# Substitutions in a nanobody designed against SecB

The starting design is a 118-residue nanobody modelled against SecB, a bacterial protein-export chaperone.

Starting nanobody: EVQLVESGGGLVQPGGSLRLSCTASGMGSGYNDMGWYRQAPGNQRELAATINRYGSAYYADSVKGRFTISRDKNTVYLQMNSLKPEDTAVYYCHLRIITPSFDFIDYWGQGTQVTVSS

Target: MEKAVFSFCNYYFTKAKIEFLEQPENDYRVNFIPKGEFCKEDSMFKLNLGVIVSSHKDDLETNIIEIECYAEFKFSEKKNLCDIPDFFFPNSIAIIFPYIRAFISTLSLQANRCPIILPTMNLTSLQEELKNNTIEK

This is the structural model for those sequences.
Amino acid sequence: MEKAVFSFCNYYFTKAKIEFLEQPENDYRVNFIPKGEFCKEDSMFKLNLGVIVSSHKDDLETNIIEIECYAEFKFSEKKNLCDIPDFFFPNSIAIIFPYIRAFISTLSLQANRCPIILPTMNLTSLQEELKNNTIEK
Amino acid sequence: EVQLVESGGGLVQPGGSLRLSCTASGMGSGYNDMGWYRQAPGNQRELAATINRYGSAYYADSVKGRFTISRDKNTVYLQMNSLKPEDTAVYYCHLRIITPSFDFIDYWGQGTQVTVSS
Repeated sequence: MEKAVFSFCNYYFTKAKIEFLEQPENDYRVNFIPKGEFCKEDSMFKLNLGVIVSSHKDDLETNIIEIECYAEFKFSEKKNLCDIPDFFFPNSIAIIFPYIRAFISTLSLQANRCPIILPTMNLTSLQEELKNNTIEK
Repeated sequence: EVQLVESGGGLVQPGGSLRLSCTASGMGSGYNDMGWYRQAPGNQRELAATINRYGSAYYADSVKGRFTISRDKNTVYLQMNSLKPEDTAVYYCHLRIITPSFDFIDYWGQGTQVTVSS
């Protein structure tokens, strides 16, 4: 069997903040803040994905959920940052996204609110932002 | 340096249409929201519409159904239909950058006048 180019090793959350509005809102927006760190010595990539869920009341935007998630990936061959294949960036995000979706729905449910379920989203611009915000250590 | 260049304002009769555009330049690679605020004489600046880079939009109640915001990369458009005299205002392009620490940095255009009168 051929070895995968990279493997998903671990994930964890380091921030979970909820501040729901007193009156429930039906509409919300989701924003993402991706960062990456690549350690070429051990061929490990650490993805940091911030997630902000916001709602509007009286035209005022308020963050109702703030999440910070880390995910760790290992490449099977030694690489420099510039050698990371372009498909890694969208695939790494797609791997972690279901865990983030589940986490957010759980937080809203535990607050006895209607579950907030992140929709399927076009993440094309997110992959470019991750690539641009990745540093080598 | 961040720059916002607006265009598309003008004078129009009630019921008419205008399309505003705004192009942002000088930004880093950070995430951003873009949108339009408006300010009538003697009033506070108020939100008209915002859109993020994933296409999720929000509209103030006063413009819902009449205004449509859209975005192509770093250019945001506001299609304003069924214009009313109460839509008369200076329309400001707005850019919000969200930092990795969940802080916001806001940038404003110089504004473009929209006047709706017969």

All structures and binding effects here are computed predictions, not measurements. Numbering is sequential along each chain.

In the binder's CDR1, S29 hydrogen-bonds to target N133, Y31 rests on target E129, and D33 forms a salt bridge with target R29 while lying near the like-charged E61. In CDR2, T50 and S56 also meet target R29, N52 hydrogen-bonds to target V30 and N31, and R53 pairs with target E129. Binder Y54 covers target N31, F32 and M121, while Y58 meets target H56 and D59. In CDR3, I98 touches target N31, F102 lies against target I33, I52 and E66, and F104 meets target N63.

Each variant is compared with the reference, the best design so far.

## F102L

Problem: Would F102L be preferred over the reference for engaging SecB?

Solution: No, the reference is predicted to bind better. The variant cannot be placed reliably. Leucine probably covers target I33 and I52 less fully than the broad phenylalanine ring.

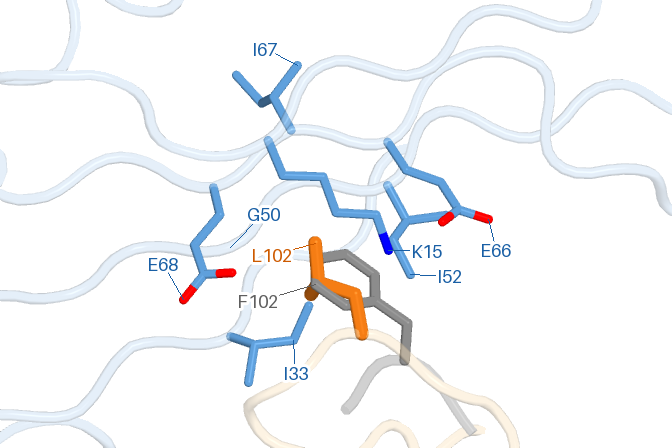
F102L near target I33, I52 and E66, with the old side chain gray, the new one orange and target residues blue. These views use one predicted model apiece and draw its polar contacts as dashes; the text counts only contacts that most of the models share.

## D33I and F102L

Problem: Would you expect D33I with F102L to loosen the binder's hold?

Solution: Yes, the predicted hold loosens greatly. No dependable pose emerges. The loss exceeds that from F102L alone, suggesting that D33I adds harm, perhaps because isoleucine offers target R29 no polar partner.

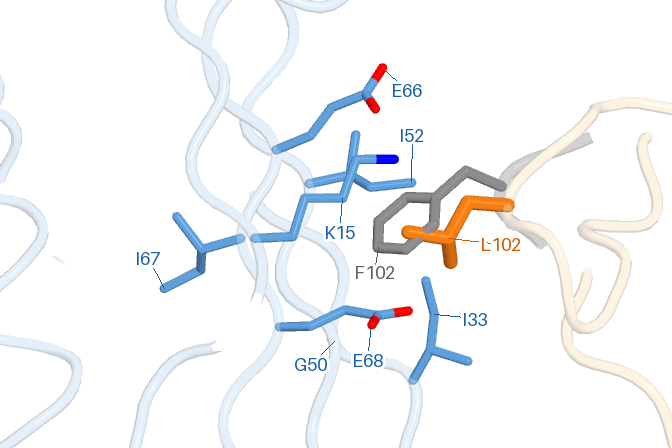
F102L near target I33, G50 and I52.

## S29R

Problem: Would S29R hurt the binder's grip?

Solution: Yes, it is expected to weaken binding. Serine hydrogen-bonds to target N133. A long, charged arginine may not fit there, though its placement is uncertain.

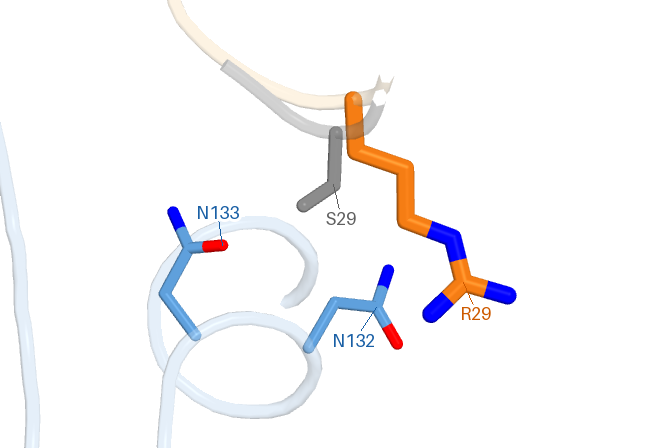
S29R near target N132 and N133.

## F104Y

Problem: Would F104Y be preferred over the reference?

Solution: Yes, it is predicted to bind better. Tyrosine keeps the ring against target N63 and adds a hydrogen bond, its hydroxyl plausibly suiting that residue's amide. This variant becomes the reference.

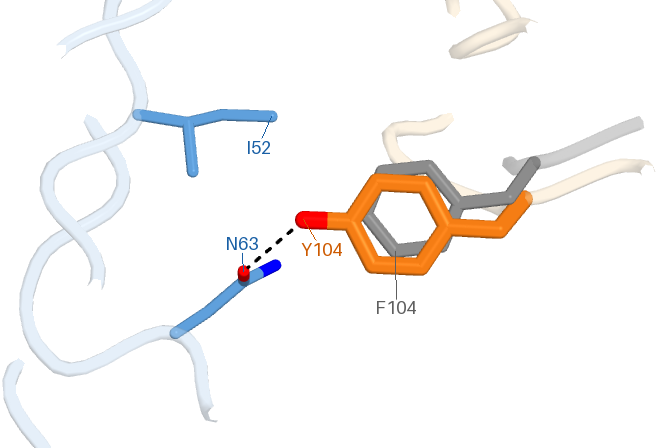
F104Y near target I52 and N63.

## T50H and Y54R

Problem: Would you expect T50H with Y54R to loosen the hold?

Solution: Yes, the modelled hold loosens sharply. In the reference, T50 hydrogen-bonds to target R29, while Y54 lies against target N31, F32, M121 and L126 and hydrogen-bonds to F32's backbone and E129. Arginine may replace that ring poorly, and histidine may crowd its site. The pose is uncertain, and neither substitution can be blamed alone.

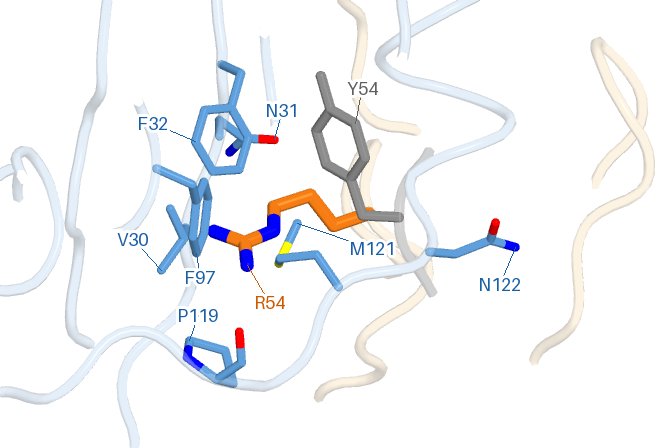
Y54R laid onto the reference pose, near target N31, F32 and M121.

## I98L and T99S

Problem: Would I98L with T99S hurt the grip?

Solution: Yes, predicted binding is much weaker. In the reference, I98 nestles against target N31, I33 and I52, while T99 grazes I33. Both substitutions remove branching near the backbone, which might reshape CDR3, but there is no reliable pose to confirm this.

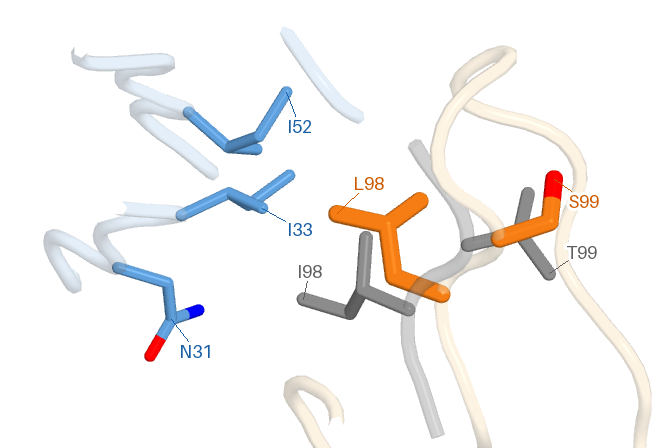
I98L and T99S near target N31, I33 and I52.

## I98W

Problem: Would I98W engage SecB better than the reference?

Solution: No, the reference is predicted to bind far better. The variant finds no convincing placement. Tryptophan may not match the compact space isoleucine occupies against target N31, I33 and I52.

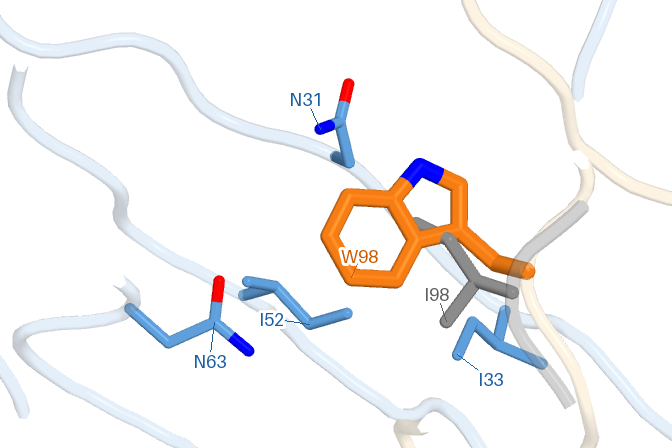
I98W near target N31, I33, I52 and N63.

## N32L

Problem: Would you expect N32L to loosen the hold?

Solution: Yes, the computed hold is much looser. Binder N32 rests against target N31, whereas leucine's position is unresolved. A hydrocarbon side chain may suit this polar neighbour less well than an amide does.

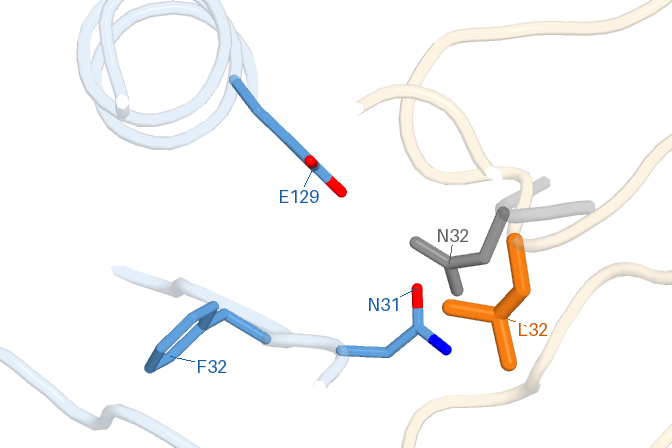
N32L near target N31, F32 and E129.

## T50V and Y104F

Problem: Would T50V with Y104F hurt the grip?

Solution: Yes, it is predicted to weaken binding greatly. In the reference, T50 hydrogen-bonds to target R29 and Y104 to target N63. Both lose their hydroxyls, and the pose becomes uncertain. Y104F undoes an earlier gain and probably contributes, while T50V's share is not isolated.

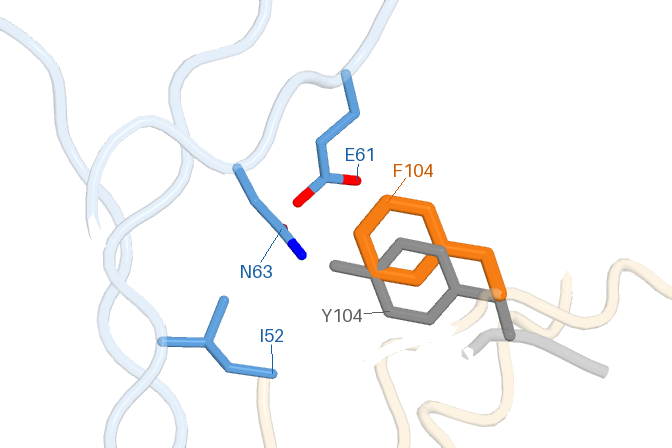
Y104F near target I52, E61 and N63.

## D33Y and I51T

Problem: Would D33Y with I51T be preferred over the reference?

Solution: No, the reference is expected to bind far better. Binder D33 forms a salt bridge with target R29, which I51 only brushes. Bulky tyrosine may disrupt that close polar contact, or threonine may disturb the binder's own packing. No trustworthy pose distinguishes these possibilities.

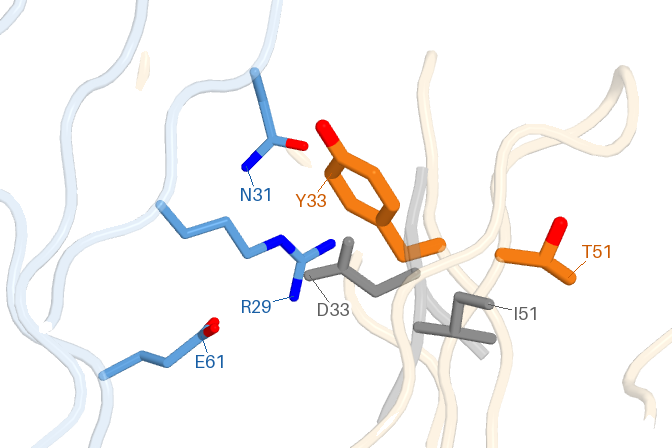
D33Y and I51T near target R29, N31 and E61.

## R53G and S56Q

Problem: Would you expect R53G with S56Q to loosen the hold?

Solution: No, the predicted hold tightens. R53's salt bridge to target E129 gives way to a hydrogen bond from G53's backbone to target S125. Q56 retains serine's packing against target R29, bonds to it through its own backbone, and also hydrogen-bonds to target V30's backbone. Together these gains seem to outweigh losing both the salt bridge and binder T50's bond to R29. Both substitutions carry forward.

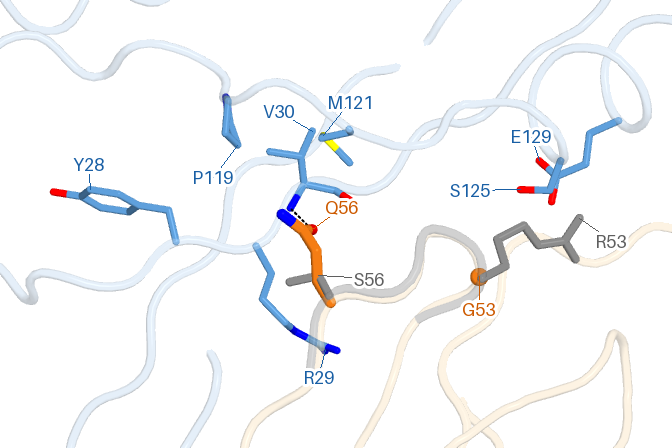
R53G and S56Q near target R29, V30, S125 and E129.

## Y31N and D33S

Problem: Would Y31N with D33S hurt the grip?

Solution: No, it is predicted to improve it. In the reference, Y31 contacts target I33, P34, E129 and N133; the new asparagine instead touches and hydrogen-bonds to target N31. S33 replaces the salt bridge to target R29 with a hydrogen bond and removes a negative charge near target E61, which now pairs with binder R96. Reduced repulsion may help, though neither substitution is tested alone. Both join the reference.

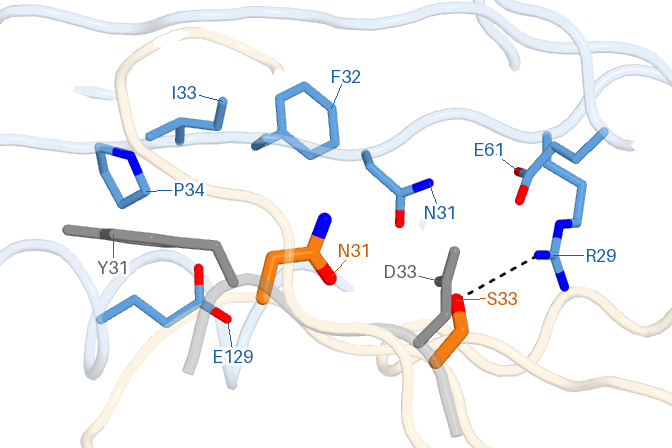
Y31N and D33S near target R29, N31, P34 and E61.

## Y58R

Problem: Would Y58R be preferred over the reference?

Solution: No, modelled binding strongly favors the reference. Y58 lies against target H56 and D59 and hydrogen-bonds to D59. Although arginine could in principle pair with D59, no clear pose results, suggesting that the ring's fit matters more than opposite charge.

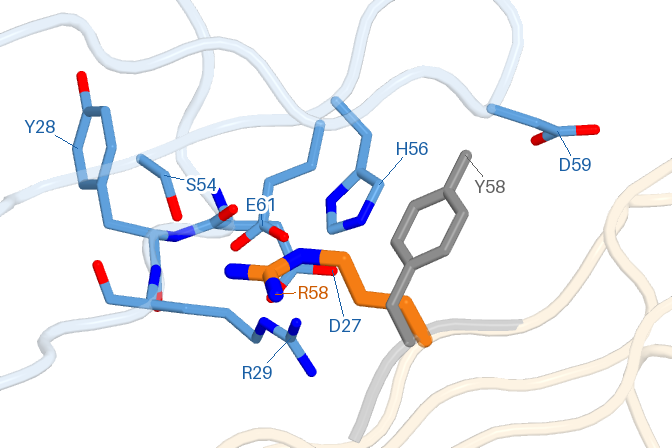
Y58R laid onto the reference pose, near target R29, H56 and D59.

## Q56D and R96S

Problem: Would you expect Q56D with R96S to loosen the hold?

Solution: Yes, a large loosening is predicted. Q56 contacts target R29, V30 and M121, and R96 pairs with target E61. Aspartate may be too short to replace glutamine, and serine cannot form a salt bridge. The variant's placement is unreliable, and either change could be responsible.

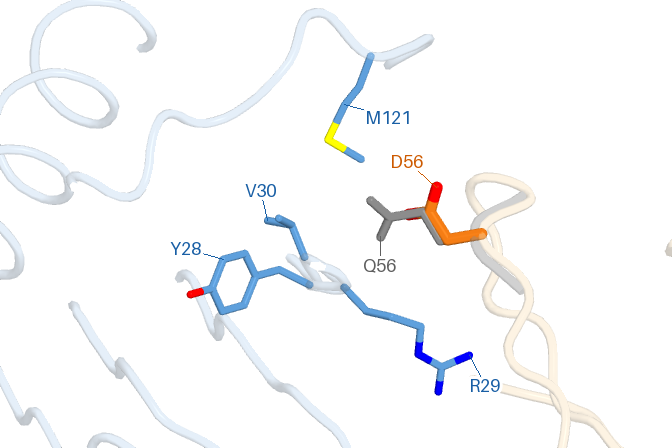
Q56D laid onto the reference pose, near target R29, V30 and M121.

## G30N and R96K

Problem: Would G30N with R96K hurt the grip?

Solution: Yes, computed binding is far weaker. K96 preserves the salt bridge to target E61, and N30 grazes target S125 and E129 where glycine grazed E129. However, the pose shifts: binder Y54 loses its packing against target M121, and Y104 its packing against target N63. These distant losses may explain the result, but which substitution drives the shift is unclear.

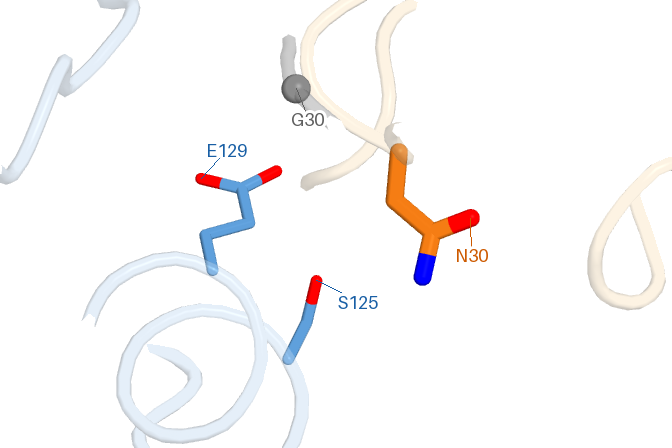
G30N near target S125 and E129, with the old binder laid onto the new pose.

## F102L and Y104L

Problem: Would F102L with Y104L be preferred over the reference?

Solution: No, the reference is predicted to bind much better. F102 covers target I33, G50, I52 and E66, while Y104 bonds to target N63. The variant cannot be positioned with confidence, plausibly because leucines supply neither flat rings nor a hydroxyl.

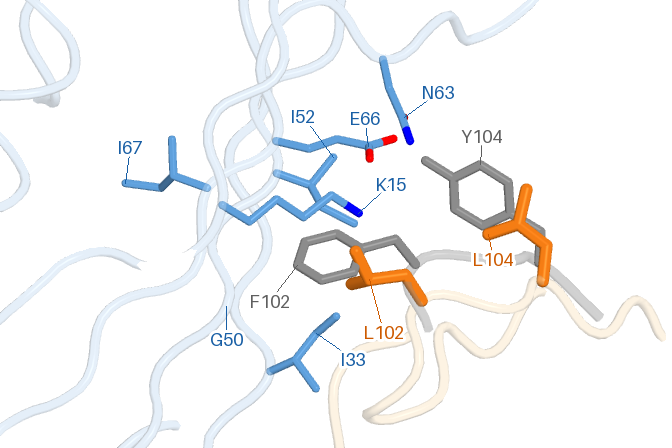
F102L and Y104L laid onto the reference pose, near target I33, I52, N63 and E66.

## P100S and F102A

Problem: Would you expect P100S with F102A to loosen the hold?

Solution: Yes, the expected hold is far looser. Where P100 skims target I33, S100 gains packing and a backbone hydrogen bond with target K35. But A102 scarcely reaches target I33 and I52 and loses the ring's contacts with G50 and E66. That loss probably outweighs the gain, and removing proline may also slacken the loop.

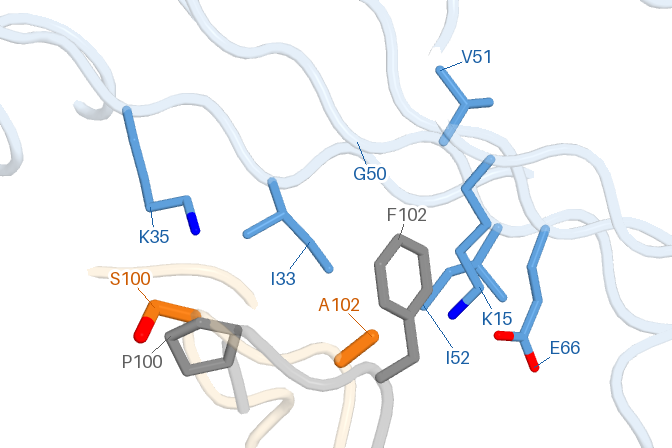
P100S and F102A near target I33, K35, I52 and E66.

## The resulting design

The best design carries Y31N, D33S, R53G, S56Q and F104Y. It has a confidently modelled interface and is predicted to bind far better than the start.

Final nanobody: EVQLVESGGGLVQPGGSLRLSCTASGMGSGNNSMGWYRQAPGNQRELAATINGYGQAYYADSVKGRFTISRDKNTVYLQMNSLKPEDTAVYYCHLRIITPSFDYIDYWGQGTQVTVSS

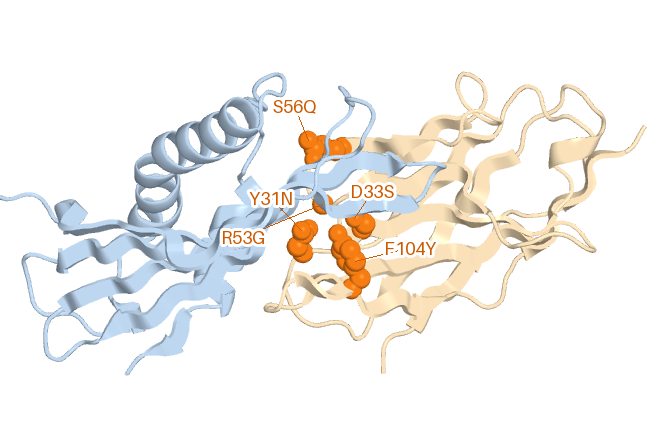
The final complex, with SecB pale blue, the binder pale orange and side chains that differ from the start as orange spheres.

## What SecB wants from a binder

The predictions favor aromatic anchors on the binder: F102 against target I33 and I52, Y104 bonding to target N63, and Y58 against target H56 and D59. Y54, over target N31, F32 and M121, probably belongs with them, and isoleucine appears to suit position 98.

Along target R29 to N31, they favor neutral hydrogen-bonding side chains: the binder's N31, S33, N52 and Q56. Binder R96 complements target E61, and glycine is accommodated at 53. These preferences are less certain because they rest on paired substitutions or contacts alone.

The predictions argue against shrinking F102, replacing the anchor rings, and putting bulky or hydrophobic side chains at binder positions 32 and 33. They also disfavor tryptophan at 98 and arginine at 29 or 58, even where an opposite charge lies nearby.